Researcher: The target is a TonB family protein from Sphingomonas: MWWALLLLTQAQVEERPRVTVALADGGTLSFVPVTAGDEDYPPAAKRVDAEGVSDLELTIETDGTVSACRLYATSGNPDLDRKSCELYRERAAFRVSGRTRPVVVRAPVKWVLQE

The starting minibinder is: DEEEELLELIEKAFENLKASVLAAYPGAEIEEAEDEKEYGGKKYPMLILYDPETDNEYILSAEPSDDPSLGKVKVTYSAGENGEIAPLIVFYNN

This is the structural model for those sequences.
């Protein structure tokens, strides 16, 4: 049955293993390492051949939500910067345990055009 | 003293990261291991792992923070060239 295969495919989509980091001021941060492919390159940025590094500063709340995504350094292109934040908000699946204060991390995202 | 306390914090942070990554990638092989990696004239822990299941290198390191307002120790988890896995840098404040 093809819909059963679709369900198995969705269940078989392997998420990358979760990585956990113990925080020096208490608790843990765990996350799924973020990946991106060519499909994630913003079309407007691709049309102008924009490249660069979006160096993000993320504030992660104890419920795992990203409450702030600031630019520690811009890539030079607002579409790349916005997409970088979106990738982390959508894909990192942050979990914070054993603390009451938010966690701040940096996440540099390098954008390079293929060919 | 303060330098010894910082080195102990760096080692603790690195060992916690290392343990988590090795548990996540049990088939990973050590390509390069340094008890201390020279960096700015000082040695800090670093490890490079290769995981044949993902065909990727993972780079783990811990060092003094480059932004004291974020924390005392910077721990970096990143993956190999061409960025299939985006790096994450975590700051420890203790």
């Amino acid at each position: 049955m093809w819909w059963a295969l679709l369900l198995l495919t969705q269940a078989q989509v392997e998420e990358r293993p979760r990585v956990t980091v113990a925080l020096a001021d208490g608790g843990t941060l765990s996350f799924v390492p973020v990946t991106a492919g060519d499909e994630d390159y913003p079309p407007a940025a691709k049309r102008v051949d924009a490249e660069g590094v979006s160096d993000l500063e993320l504030t992660i709340e104890t419920d795992g939500t990203v409450s702030a995504c600031r630019l520690y350094a811009t890539s030079g292109n607002p579409d790349l910067d916005r997409k970088s934040c979106e990738l982390y908000r959508e894909r990192a699946a942050f979990r914070v345990s054993g603390r009451t204060r938010p966690v701040v991390v940096r996440a540099p995202v390098k954008w390079v055009l293929q060919e | 003293d303060e330098e010894e306390e910082l080195l102990e914090l760096i080692e603790k942070a690195f060992e916690n990261l290392k343990a988590s990554v090795l548990a996540a990638y049990p088939g990973a092989e050590i390509e390069e291991a340094e008890d201390e990696k020279e960096y700015g004239g000082k040695k800090y822990p670093m490890l490079i792992l290769y995981d044949p299941e993902t065909d990727n290198e993972y780079i783990l390191s811990a060092e003094p923070s480059d932004d004291p307002s974020l924390g005392k120790v910077k721990v970096t988890y990143s993956a190999g060239e061409n960025g299939e896995i985006a790096p994450l840098i975590v700051f420890y404040n203790n």

Where do they meet?

Modeller: The binder's fifth strand makes backbone hydrogen bonds with target Val34 and Arg106 and lies against target Val21, Phe31, Tyr88 and Val105. Its first helix rests on target Thr20. Every structure and binding outcome here is computed, not measured.

Researcher: In the binder's fifth strand, Glu84 grazes target residues 34–36 and Phe91 leans on target Arg106. Is E84I/F91Y expected to increase affinity?

Modeller: Yes, an increase is expected, and this becomes the parent sequence. The pose shifts. Ile84 nestles against target Ala36, Gly37, Tyr41 and Trp111, while Tyr91 hydrogen-bonds to target Arg106 and the Ala24 backbone. Both nonpolar burial and new bonds could contribute.

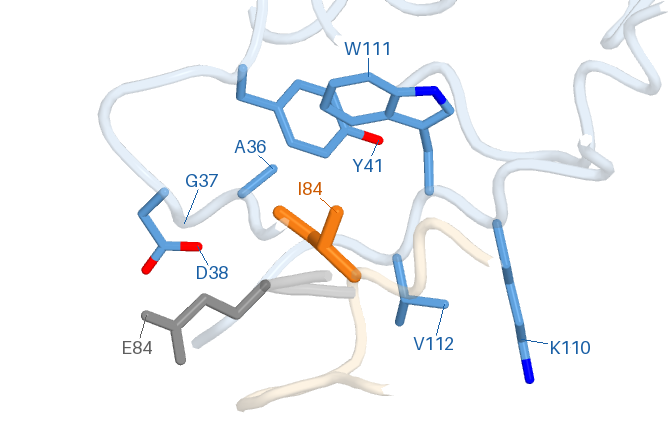
E84I near target Ala36, Tyr41 and Trp111, with the old side chain overlaid in gray, the new one orange and the target blue. Each close-up shows one of several predicted models, with close polar atoms joined by dashes; the description keeps to bonds found in a majority of the models.

Researcher: Binder Val21, in the first helix, contacts target Val19, and Ile84 has those four neighbours. True or false: V21L/I84L binds about as well as the parent sequence?

Modeller: False; predicted binding is far worse. Leu21 still reaches target Val19, but Leu84 keeps only Ala36. The pose shifts and bonds to target Thr20, Lys110 and Gln114 disappear. Either leucine's shape may fit poorly.

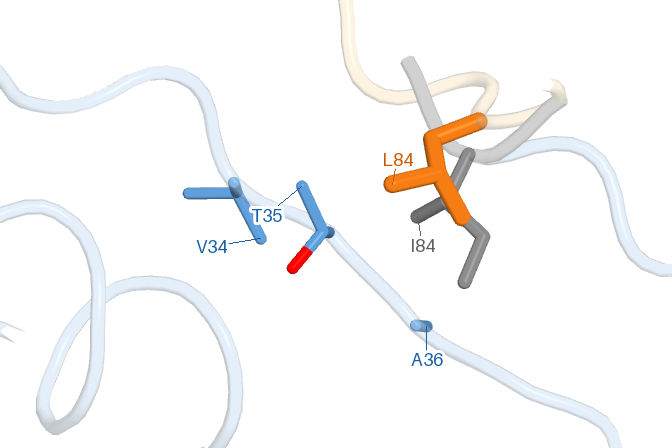
I84L beside target Val34, Thr35 and Ala36, with the old binder overlaid.

Researcher: At the fifth strand's end, binder Tyr92 touches target Ala22, and Asn93 touches target Ala24. How does Y92Q/N93G change binding?

Modeller: It boosts predicted binding, and both substitutions join the parent sequence. Gln92 keeps its contact and hydrogen-bonds to the Ala22 backbone, while Gly93 only skims Ala24. A flexible polar side chain may suit this exposed backbone, though glycine's freedom could also help.

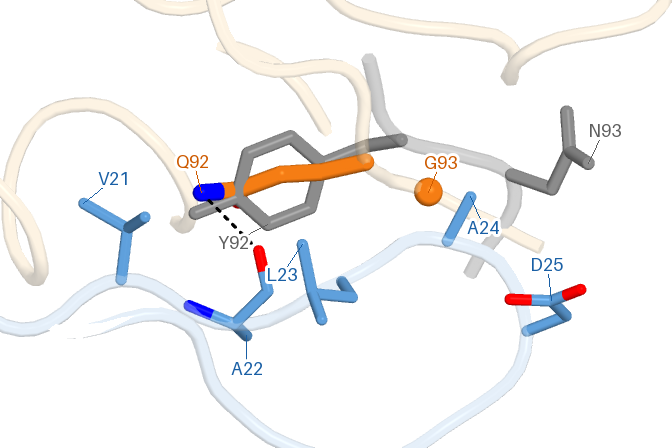
Y92Q/N93G alongside target residues Val21 to Asp25.

Researcher: Binder Leu17, in the first helix, brushes target Val19 and Val21. Ile89 pairs with target Arg106's backbone and rests against Arg106 and Pro108. Does L17R/I89G leave binding intact?

Modeller: No, it impairs predicted binding. Arg17 meets target Val19. Gly89 retains the backbone bond but loses the packing, and glycine tends to destabilize strands, so it is a plausible cause.

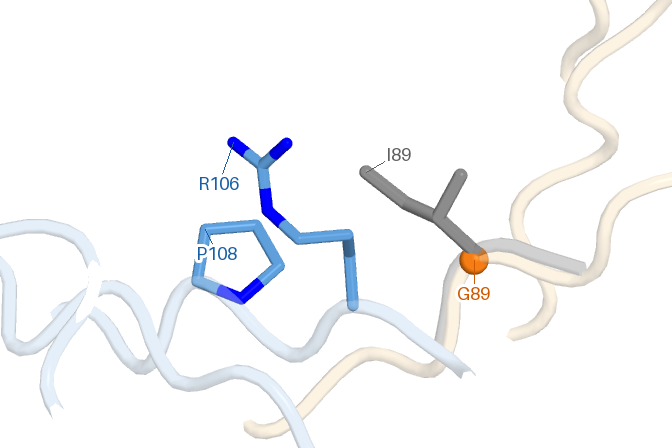
I89G opposite target Arg106 and Pro108.

Researcher: Binder Leu88 sits among target Phe31, Tyr88, Phe94 and Val105, and Gln92 bonds to target Ala22. Does L88I/Q92Y improve recognition?

Modeller: No, predicted recognition worsens sharply. Ile88 keeps all four neighbours, and Tyr92 keeps the bond while adding target Leu23 and Ala24. Elsewhere, contacts with target Tyr41 and Val104 and a backbone bond to Ala24 vanish. Isoleucine's earlier branching might displace the strand, but local contacts don't explain the drop.

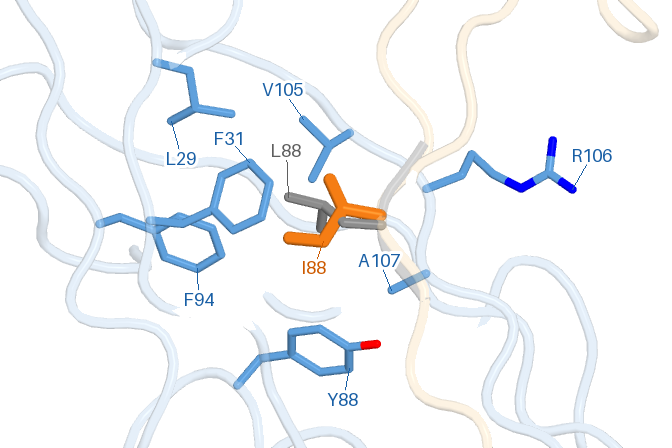
L88I among target Phe31, Tyr88, Phe94 and Val105.

Researcher: Binder Ser20 hydrogen-bonds to target Thr20's backbone, and Tyr77, in the fourth strand, covers target Phe31 and Pro33. Would S20D/Y77A be worth keeping?

Modeller: No, predicted binding declines. Asp20 loses the bond, perhaps because it lacks serine's donor hydroxyl, and Ala77 reaches only Phe31. Either loss could matter.

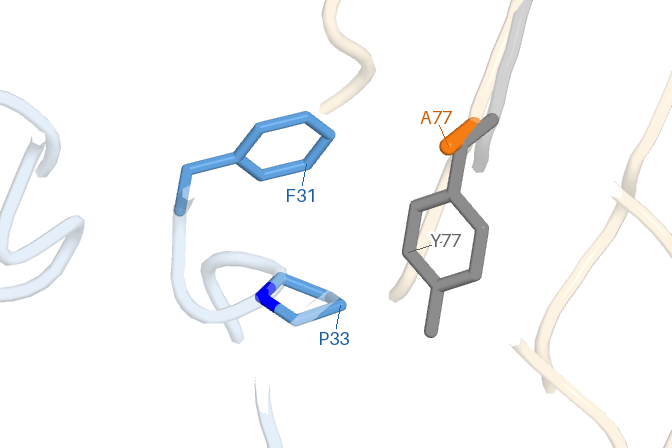
Y77A near target Phe31 and Pro33.

Researcher: Binder Ala24, in the first helix, lightly touches target Pro17 and Arg18, while Ile84 lies against target Tyr41 and Trp111. Should A24F/I84V increase affinity?

Modeller: No; a large decrease is expected. The variant has no reliable predicted pose, so its contacts are unknown. Phenylalanine might crowd the helix, or valine might fit poorly.

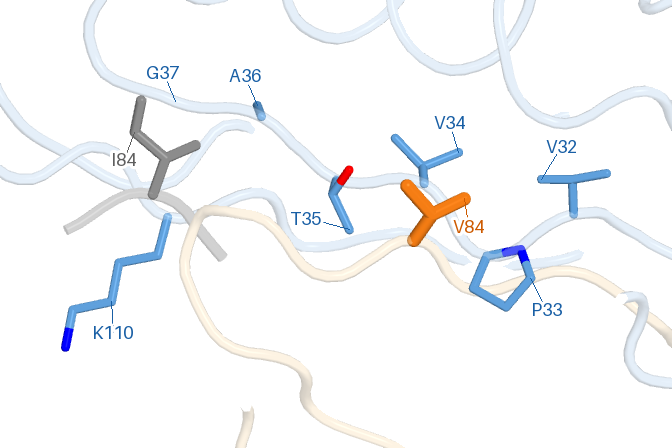
I84V laid onto the earlier pose, near target residues Val32 to Gly37 and Lys110.

Researcher: Binder Asp66, in a loop, forms a salt bridge with target Arg106, and Ile84 still has its nonpolar patch. True or false: D66P/I84S and the parent sequence bind about equally?

Modeller: False; the variant is predicted to bind much worse. Pro66 makes no lasting contact, and Ser84 has only a backbone bond to target Ala36. The lost charge pair, lost packing or a stiffened loop could each be responsible.

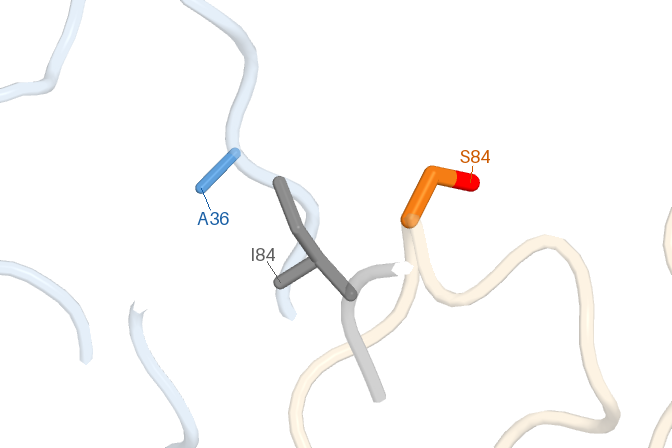
I84S beside target Ala36, with the old binder overlaid.

Researcher: Binder Glu81, in the fourth strand, has no stable target contact, and Val90 touches target Val21. What does E81K/V90F do to binding?

Modeller: It erodes predicted binding. Lys81 grazes target Ala36, and Phe90 reaches target Val21, Leu29, Phe31 and Val105. However, the Arg106 salt bridge and a bond to target Tyr88 disappear, suggesting that the ring fits at its neighbours' expense.

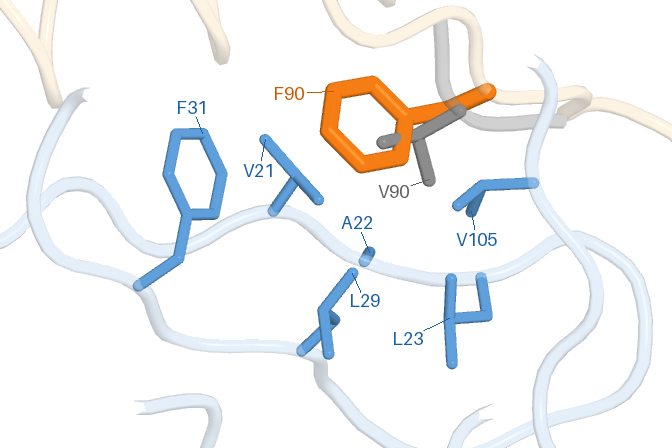
V90F among target Val21, Leu29, Phe31 and Val105.

Researcher: In the binder's loops, Tyr25 rests on target Pro17 and Leu70 on target Val104. Does Y25R/L70N preserve binding?

Modeller: No, it severely impairs predicted binding. The binder adopts a different pose, with Arg25 disengaged and Asn70 just brushing target Arg18 and Thr20. These nonpolar contacts may help orient the binder, though their contributions can't be separated.

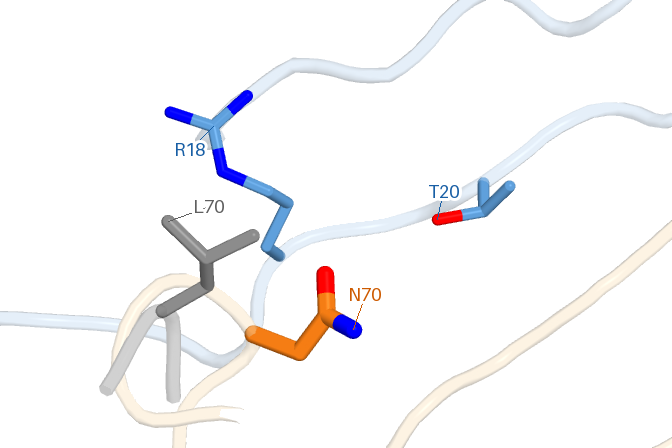
L70N near target Arg18 and Thr20, with the old binder overlaid.

Researcher: Binder Val21 meets target Val19, and Tyr77 covers target Phe31 and Pro33. Does V21A/Y77F confer improved recognition?

Modeller: Yes, predicted recognition improves, making this the parent sequence. Ala21 withdraws from the target, while Phe77 contacts Val19 as well as Phe31 and Pro33. The smaller helix residue may make room for a ring that, without its hydroxyl, better suits this hydrophobic surface.

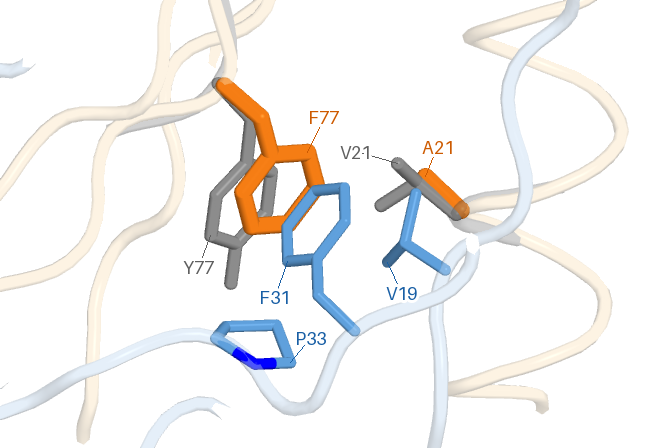
V21A/Y77F near target Val19, Phe31 and Pro33.

Researcher: Binder Glu81 now skims target Ala36 and Gly37. Asn82, in the adjoining loop, touches and hydrogen-bonds to target Gln114. Is E81K/N82G worth adopting?

Modeller: Not especially; predicted binding barely changes, so the parent sequence stays. Lys81 remains peripheral and Gly82 gives up the bond, which is probably worth little at the rim. This also points toward V90F in the earlier E81K/V90F decline.

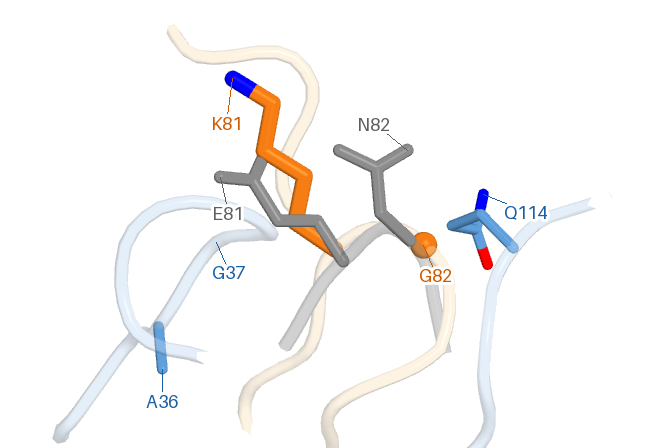
E81K/N82G near target Ala36, Gly37 and Gln114.

Researcher: Binder Tyr58, in the third strand, grazes target Pro33, and Ile85 pairs with target Lys110's backbone. Is Y58F/I85A expected to raise affinity?

Modeller: No; essentially no change is expected, and neither is kept. Phe58 stays marginal and Ala85 retains the pairing, so position 85 seems to work mainly through its backbone.

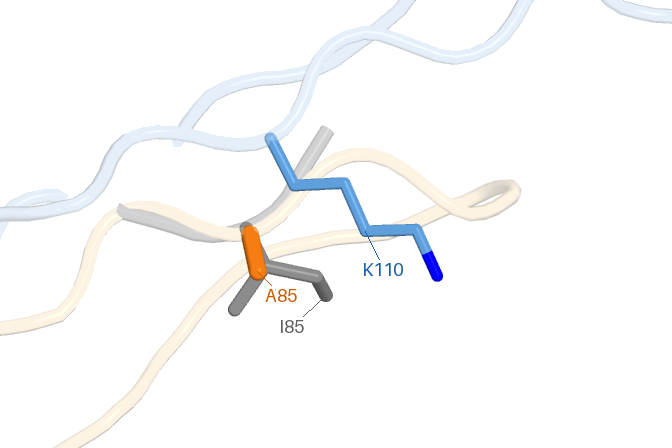
I85A opposite target Lys110.

Researcher: Binder Gly80, in the fourth strand, brushes target Thr35, and Ile89 lies along target Arg106 and Pro108. True or false: G80A/I89E binds about like the parent sequence?

Modeller: True, about equally in the prediction, so neither carries forward. Ala80 makes no lasting contact. Glu89 preserves the backbone bond and packing, probably helped by the side-chain carbons that glycine lacks. Binder Asp67 takes over Asp66's salt bridge to Arg106.

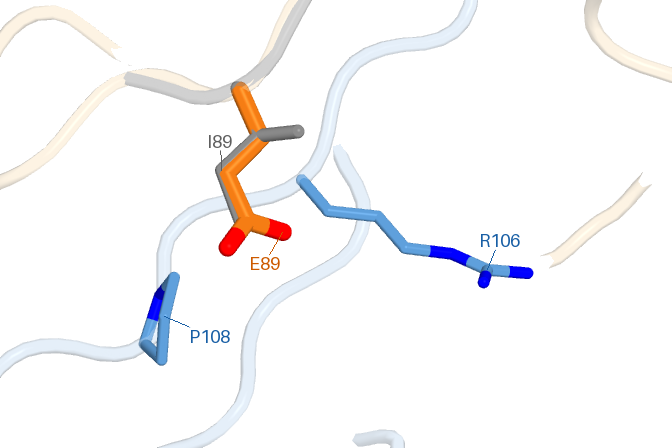
I89E opposite target Arg106 and Pro108.

Researcher: Binder Asn82 bonds to target Gln114, while Pro87 touches target Pro108 and bonds through its backbone to target Tyr88. How does N82G/P87S affect binding?

Modeller: It leaves predicted binding about as is, and the parent sequence stands. Gly82 again loses its bond. Ser87 keeps proline's contacts and adds a backbone bond to Pro108, possible because serine has an amide hydrogen. Losses at target Tyr88 and Val104 may offset that gain.

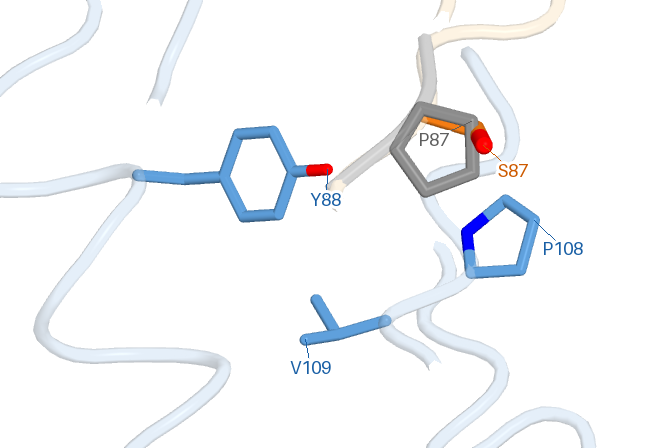
P87S near target Tyr88, Pro108 and Val109.

Researcher: Binder Tyr25 now contacts target Pro17 and Pro33, and Leu88 occupies the pocket around target Phe31 and Phe94. Does Y25F/L88Y leave binding intact?

Modeller: No, predicted binding falls steeply. Phe25 keeps both prolines. The new binder Tyr88 hydrogen-bonds to the backbone of target Val32 and Val34 but leaves Val105, and Ile84 loses target Tyr41. Since both variants replacing Leu88 fare badly, the pocket probably favors leucine's shape, though neither isolates it.

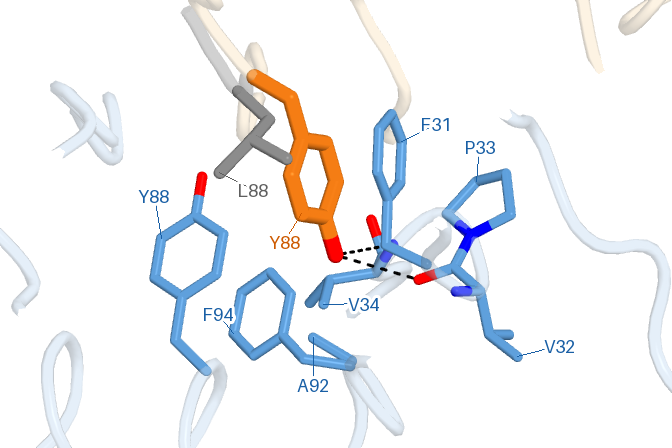
L88Y among target Phe31, Val32, Val34, Tyr88 and Phe94.

Researcher: Binder Glu81 skims target Ala36 and Gly37, and Ile84 contacts those plus Tyr41 and Trp111. Does E81K/I84N improve recognition?

Modeller: No; predicted recognition is about the same, and neither is kept. Lys81 stays marginal. Asn84 retains target Ala36 and hydrogen-bonds to target Val112's backbone, which may compensate for lost packing. Position 84 apparently need not be hydrophobic.

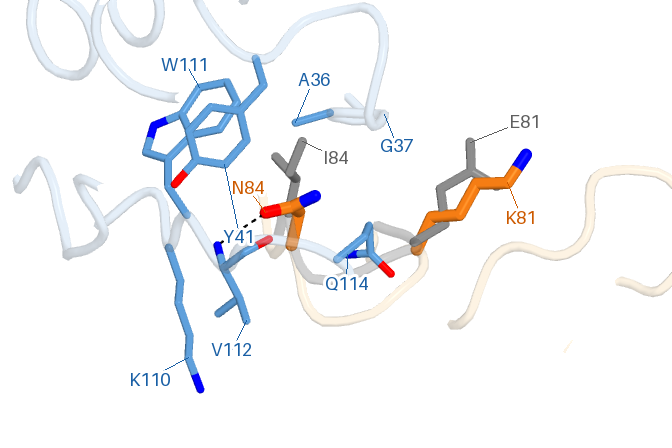
E81K/I84N near target Ala36, Tyr41, Trp111 and Val112.

Researcher: Which design is best overall?

Modeller: The one carrying V21A/Y77F/E84I/F91Y/Y92Q/N93G, which has a confidently modelled interface and is predicted to bind far better than the start: DEEEELLELIEKAFENLKASALAAYPGAEIEEAEDEKEYGGKKYPMLILYDPETDNEYILSAEPSDDPSLGKVKVTFSAGENGIIAPLIVYQGN

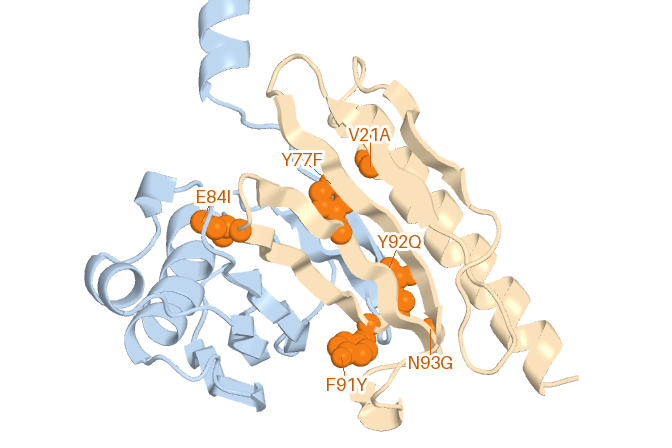
The final complex, with the target pale blue, the binder pale orange and the changed side chains as orange spheres.

Researcher: What does this target want from a binder?

Modeller: The predictions favor an extended segment, binder residues 83–92, that pairs with the backbone of target Val112, Lys110, Arg106 and Ala24. Along it, they favor Leu88 in the Phe31/Phe94 pocket, a compact Val90, Tyr91 against Arg106 and Gln92 at Ala22. Position 84 takes isoleucine for packing or asparagine for a hydrogen bond, and position 89 seems to need a side chain covering Arg106 and Pro108.

Around that segment, they favor Phe77 with a small Ala21, a hydroxyl at 20, an aromatic ring at 25, a nonpolar Leu70 and an acidic loop residue near target Arg106. Binder positions 58, 80–82, 85 and 87 tolerate the changes tried.

They disfavor isoleucine or tyrosine at 88, phenylalanine at 90, glycine at 89, alanine at 77, and leucine, valine or serine at 84. All of this is inferred from paired substitutions, and a side chain that gains contacts can still accompany weaker predicted binding.